# Mutating a minibinder against a Bacteroidota HU protein

The target is an HU family DNA-binding protein from Bacteroidota.

Target sequence: MTNKELVAELSDQLGWTQVRVSEVLAQTVEQLNSNLAINATITIPNFGTFQTRKRAERISVNPQTQQRFLVPPKISVNFKPASVLKEKFK

Starting minibinder: HLSKKEQAEERLEVLKTMMMIKYRRYIKENGEDISMQEFFNALPESEQIDIAKMMAGIEADLEANQ

This is the structural model for those sequences.
């Protein structure tokens, strides 16, 4: 899906002009410059909850070769949809 | 014009609607019985993090004073 297709579909479903959609989308994307808090809970009313966790650096073993390798630390995100969404979208 | 809270409400509507558009397309291509949670889990980790960042900013601004 191209950005133009996304903006057009958003405009249609929201009932907003494409200019307004584009402006608000740009504001939303600006948040990607921020740091994500680890071990946090992000609660969005009537939509759901996001939980962030940090997986620590660890040593693992390749099951085929038995060689040890370093797994770097990473952030994981878990999403739990709100009950209202589960009823509407299963 | 708009308060921080009102701007955050607009961002939330866009982001929610974007996720719904992508979800409907995903289940049309992959199976109608896939839940929205399963859809999110199928996204690349970078997209999962991006969504979380955008939602975190929205949550913070929804609690801001008008």
């Amino acid at each position: 899906m191209t950005n133009k297709e996304l903006v057009a579909e958003l405009s249609d479903q929201l009932g907003w002009t494409q200019v307004r959609v584009s402006e608000v989308l740009a504001q939303t994307v600006e948040q990607l410059n921020s740091n994500l808090a680890i071990n946090a809970t992000i609660t969005i009313p009537n939509f759901g909850t996001f939980q962030t966790r940090k997986r620590a650096e660890r040593i693992s073993v390749n099951p085929q070769t038995q060689q040890r390798f370093l797994v770097p630390p990473k952030i994981s995100v878990n999403f739990k949809p709100a009950s209202v969404l589960k009823e509407k979208f299963k | 014009h708009l308060s921080k809270k009102e701007q955050a409400e607009e961002r939330l509507e866009v982001l929610k609607t974007m996720m719904m558009i992508k979800y409907r397309r995903y289940i049309k291509e992959n199976g109608e019985d896939i839940s929205m949670q399963e859809f999110f889990n199928a996204l690349p980790e970078s997209e999962q993090i991006d969504i979380a960042k955008m939602m975190a900013g929205i949550e913070a601004d929804l609690e801001a004073n008008q």

All structures and binding effects here are computed predictions, with no experimental measurements behind them.

## Trial 1: E10D+L12Y+R25Y

With E10D+L12Y+R25Y, computed binding goes down, so the starting design remains the incumbent. Binder D10 keeps the salt bridge to target R20, Y12 reaches target F47 as well as I44, and Y25 still meets target M1. These largely preserved contacts don't explain the drop.

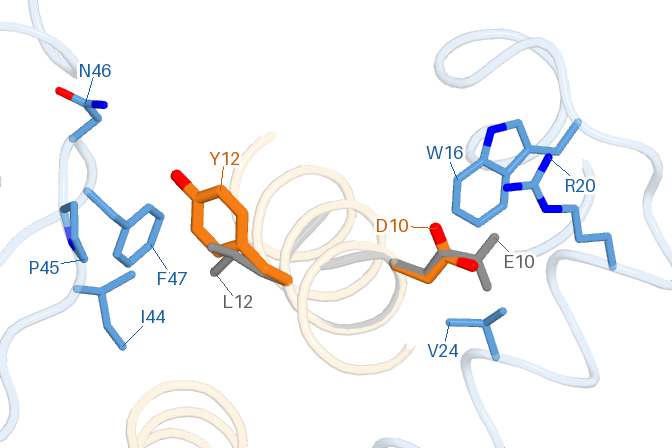
E10D and L12Y, with old side chains gray, new ones orange, and target residues including W16, R20, I44 and F47 blue. Only one of the repeated predictions is pictured each time, with dashes for its possible hydrogen bonds; the text counts only contacts that most of the models share.

## Trial 2: I27K

I27K leaves computed binding about level and is not kept. The isoleucine has no consistent target partner, and the lysine only grazes target F89, suggesting a peripheral position on helix 1.

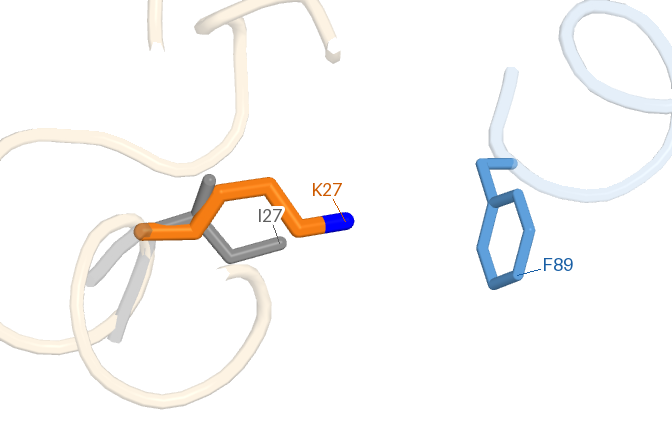
I27K beside target F89.

## Trial 3: R11P+L12M+K16F

R11P+L12M+K16F sends computed binding far down. The original residues touch target Q27, T28, I44 and F47, but the mutant cannot be placed reliably. Proline plausibly disrupts helix 1 because it cannot donate a backbone hydrogen bond, though its effect is not isolated.

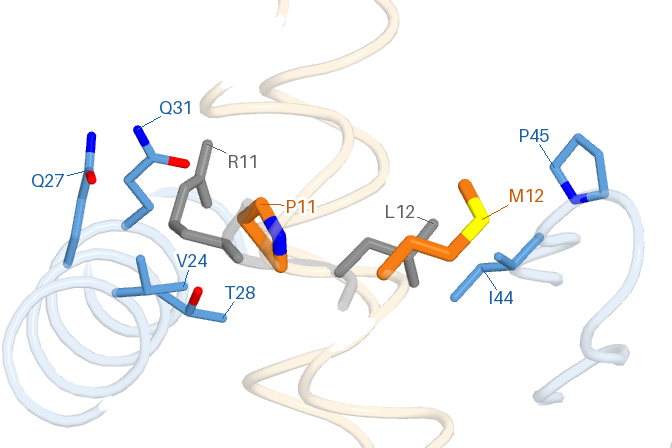
R11P and L12M with target Q27, T28 and I44.

## Trial 4: D50V

With D50V, computed binding goes down. Both side chains rest against target L32, so that contact explains little. Valine's modest helix propensity may be a liability in helix 3.

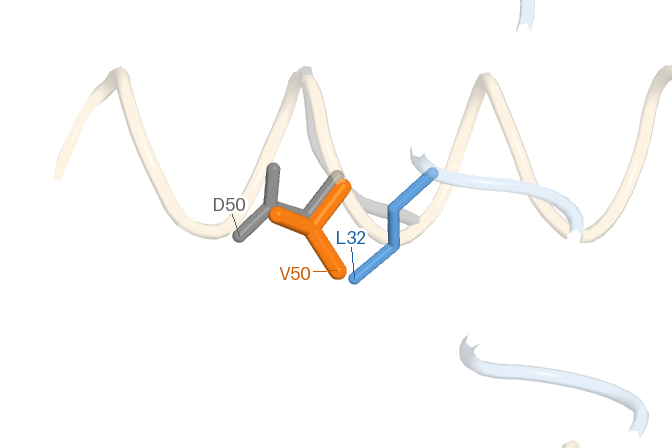
D50V next to target L32.

## Trial 5: R11E

R11E makes little difference to computed binding, and the incumbent stays. Glutamate retains the contacts with target Q27 and T28 and adds a hydrogen bond to target Q31. Binder K53 meanwhile loses its hydrogen bonds to the target backbone, perhaps offsetting that gain.

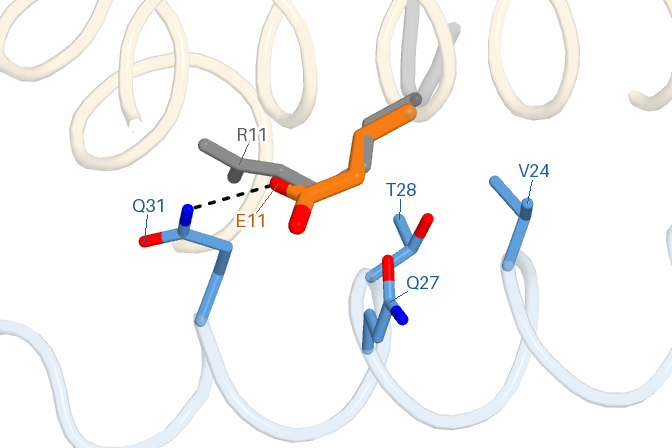
R11E with target V24, Q27, T28 and Q31.

## Trial 6: V14L+Q37E+M55F

With V14L+Q37E+M55F, computed binding goes up, and this design becomes the incumbent. Binder V14 touches target W16, V24 and L25, while the longer leucine also reaches target L10, L14 and V21, apparently filling that hydrophobic pocket more fully.

On helix 3, binder F55 inherits methionine's contacts with target I44, F47 and F50, putting a ring among aromatic neighbours. On helix 2, binder E37 stays against target P81 but loses glutamine's hydrogen bond to the target F79 backbone. This trial alone cannot divide the credit.

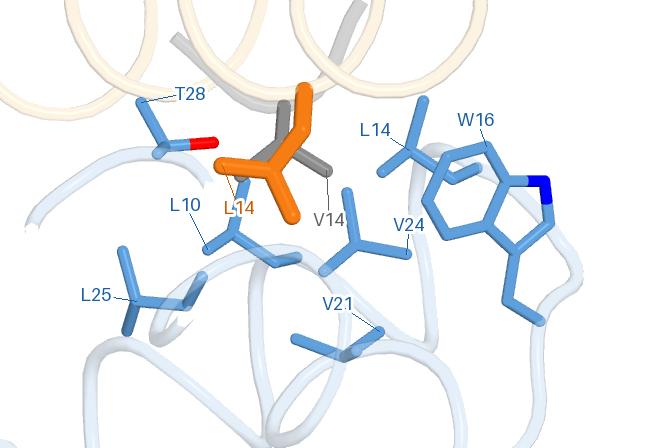
V14L among target L10, L14, W16, V21, V24 and L25.

## Trial 7: L2K

L2K takes computed binding down. The leucine, in the binder's N-terminal loop, makes no lasting target contact. Lysine puts a positive charge near target R20, so repulsion is a likely cause.

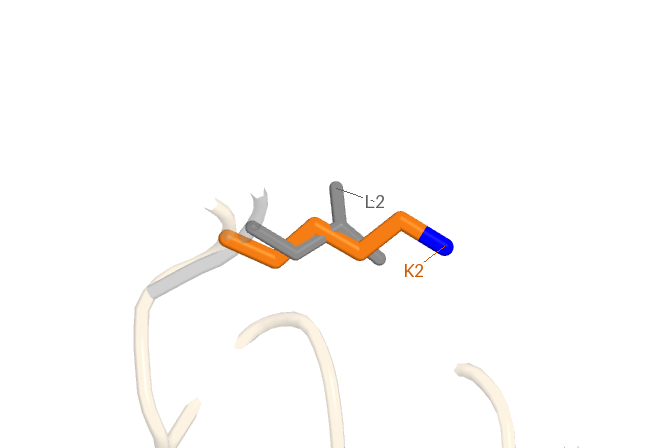
L2K, with no target residue near enough to draw.

## Trial 8: M19K+D50Y+F55I

Under M19K+D50Y+F55I, computed binding goes down sharply. Binder I55 keeps target I44 and F50 but loses F47, while K19 brings a charge beside that same target ring. Binder Y50 still meets target L32. Poorer hydrophobic cover of target F47 is a reasonable explanation, although any of these mutations could contribute.

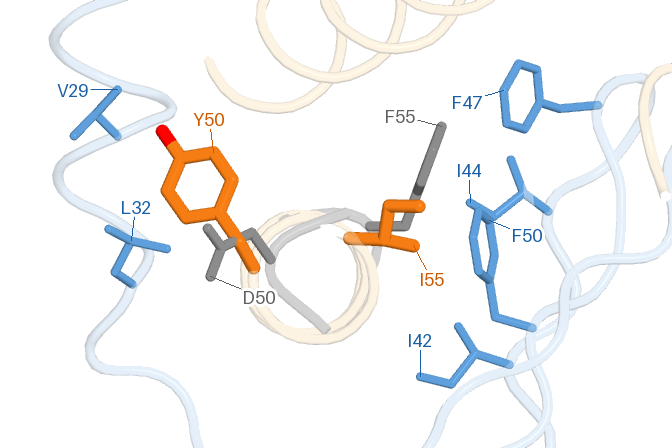
F55I and D50Y with target L32, I44, F47 and F50.

## Trial 9: I49D

For I49D, computed binding goes down. Either side chain on helix 3 only brushes target L36, I75 and V77. Those neighbours are all nonpolar, so aspartate may give up some hydration without gaining a polar partner.

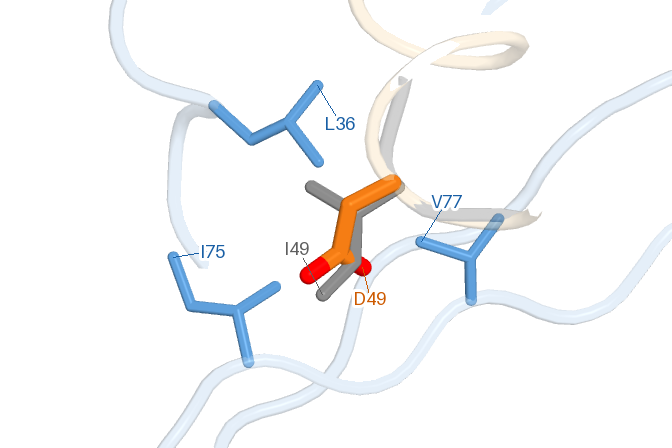
I49D near target L36, I75 and V77.

## Trial 10: E10Y+L14H+I49L

E10Y+L14H+I49L drives computed binding far down. Binder Y10 keeps target W16 but loses V24 and the R20 salt bridge. The more polar binder H14 no longer reaches target L14 or V21, while binder L49 settles against target L36. Both the lost charge pair and the poorer pocket fit are plausible causes.

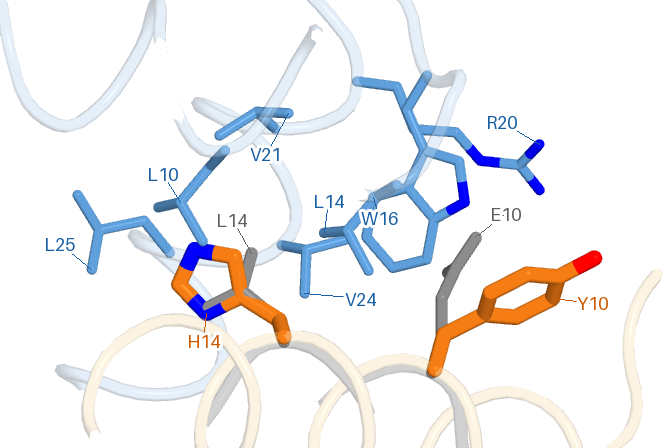
L14H and E10Y with target L14, W16, R20, V21 and V24.

## Trial 11: F55M

The reversion F55M brings computed binding down, so phenylalanine stays. Both residues contact target I44, F47 and F50, but with methionine, binder L15 loses target T28 and binder M36 loses target F47. This isolates a benefit from F55, whose rigid ring may fit the aromatic patch better than a flexible chain.

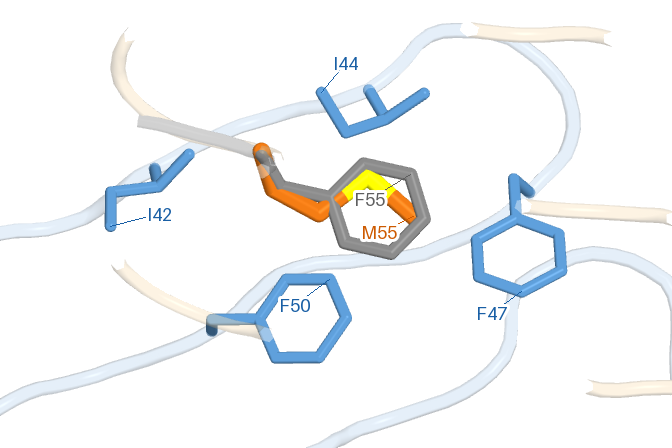
F55M among target I42, I44, F47 and F50.

## Trial 12: E45Q

After E45Q, computed binding goes down. This helix 3 position trades a salt bridge with target K74 for a hydrogen bond to the target I75 backbone. Since the side chains are similar in size, the charge is probably what matters.

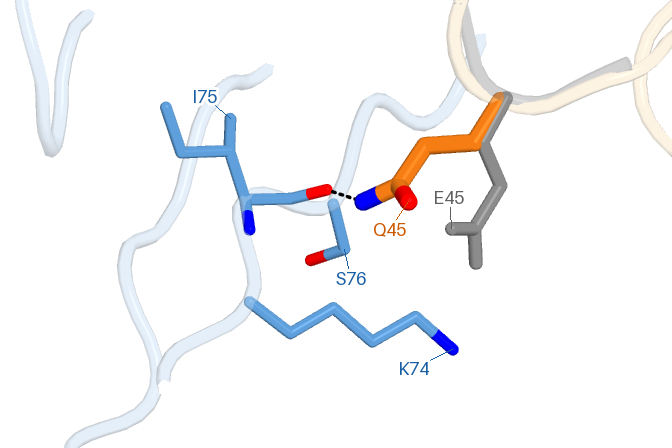
E45Q beside target K74, I75 and S76.

## Trial 13: M20E

M20E moves computed binding up and joins V14L+Q37E+M55F in the incumbent. Like methionine, this helix 1 glutamate lies against target L85 and F89, and it adds a salt bridge to target K88. Its methylene groups seem to preserve the packing while its tip pairs with the lysine. Elsewhere, binder E45 gains a salt bridge to target R55, though binder R24 loses its hydrogen bond to target Q13.

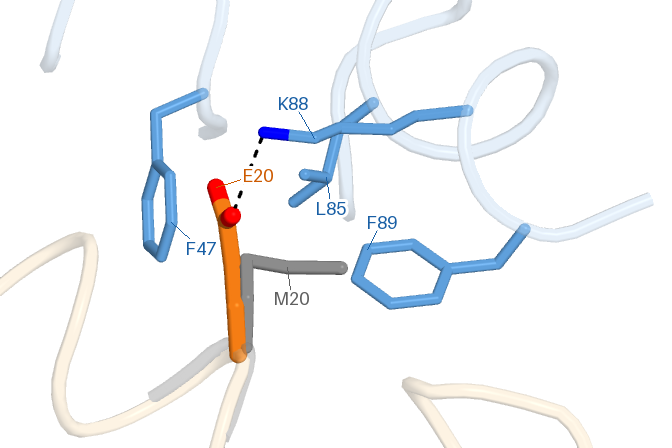
M20E with target F47, L85, K88 and F89.

## Trial 14: E59M

With E59M, computed binding holds roughly steady, and the mutation is not carried forward. Glutamate touches target I42 and hydrogen-bonds to the T43 backbone. Methionine instead meets target I44, which binder L12 gives up, so the exchanges may cancel.

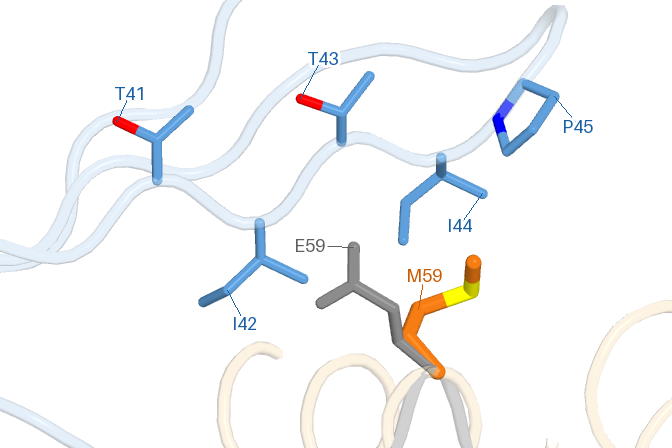
E59M alongside target I42, T43 and I44.

## Trial 15: L12Y+M54F+A56L

L12Y+M54F+A56L pushes computed binding steeply down. Binder Y12 adds a hydrogen bond to the target P45 backbone, F54 loses target Q31, and L56 extends beyond target I42 to L36 and A37. All three side chains grow, so crowding is possible despite the added contacts, but none can be blamed individually.

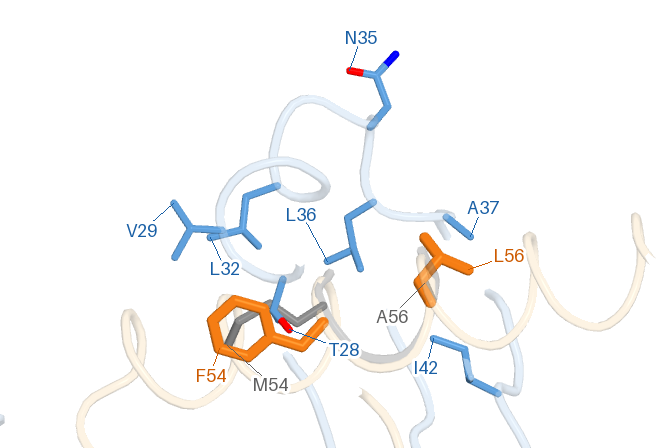
M54F and A56L with target T28, L32, L36, A37 and I42.

## Trial 16: F40V

With F40V, computed binding goes down. From helix 2, phenylalanine spans target F50, V77 and F79, whereas valine reaches only F79. The smaller side chain probably leaves this hydrophobic surface underfilled.

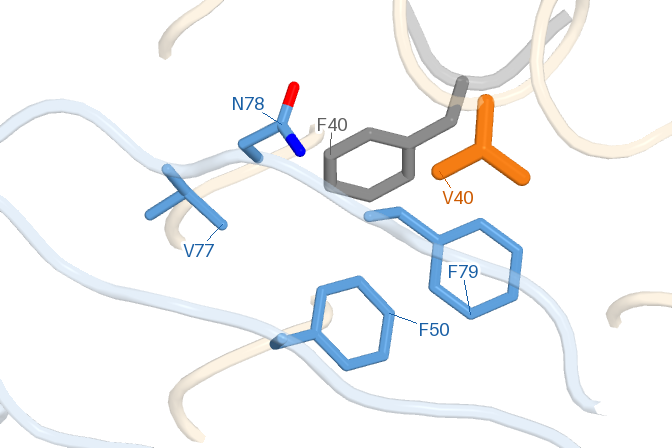
F40V with target F50, V77 and F79.

## The final design and what the target wants

The best design carries V14L+M20E+Q37E+M55F. Its computed binding is far above that of the start, and its interface is confidently predicted.

Final sequence: HLSKKEQAEERLELLKTMMEIKYRRYIKENGEDISMEEFFNALPESEQIDIAKMFAGIEADLEANQ

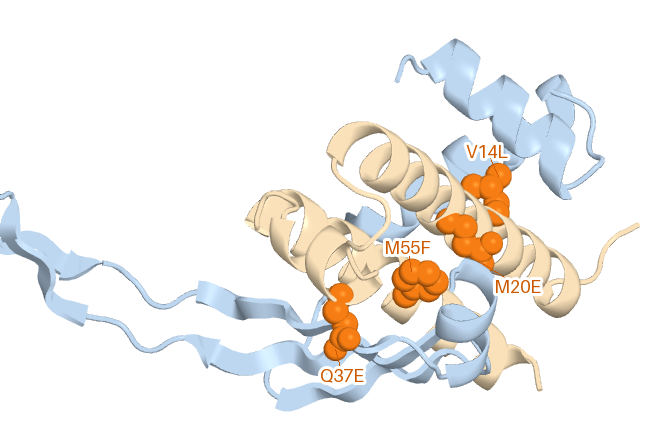
The final complex, with the target pale blue, the binder pale orange and side chains that differ from the start as orange spheres.

The predictions favor a hydrophobic centre built from all three binder helices. Phenylalanine suits binder position 55, against target I44, F47 and F50, and position 40, against target F50, V77 and F79. Single mutations support both choices. Leucine at binder position 14 appears to suit the pocket around target W16, though it is only tested alongside other mutations.

Around that centre, the predictions favor acidic side chains facing the target's basic ones: binder E20 with target K88, binder E45 with target K74 and R55, and, less certainly, binder E10 with target R20. Binder positions 11, 27 and 59 tolerate glutamate, lysine and methionine, respectively, without a clear gain.

In the binder, the predictions disfavor lysine at position 2, aspartate at 49, valine at 40 or 50, and loss of the charge at 45. Combined mutations also suggest avoiding proline within helix 1, polar residues at 14 and 19, and extra bulk at 12, 54 and 56 together.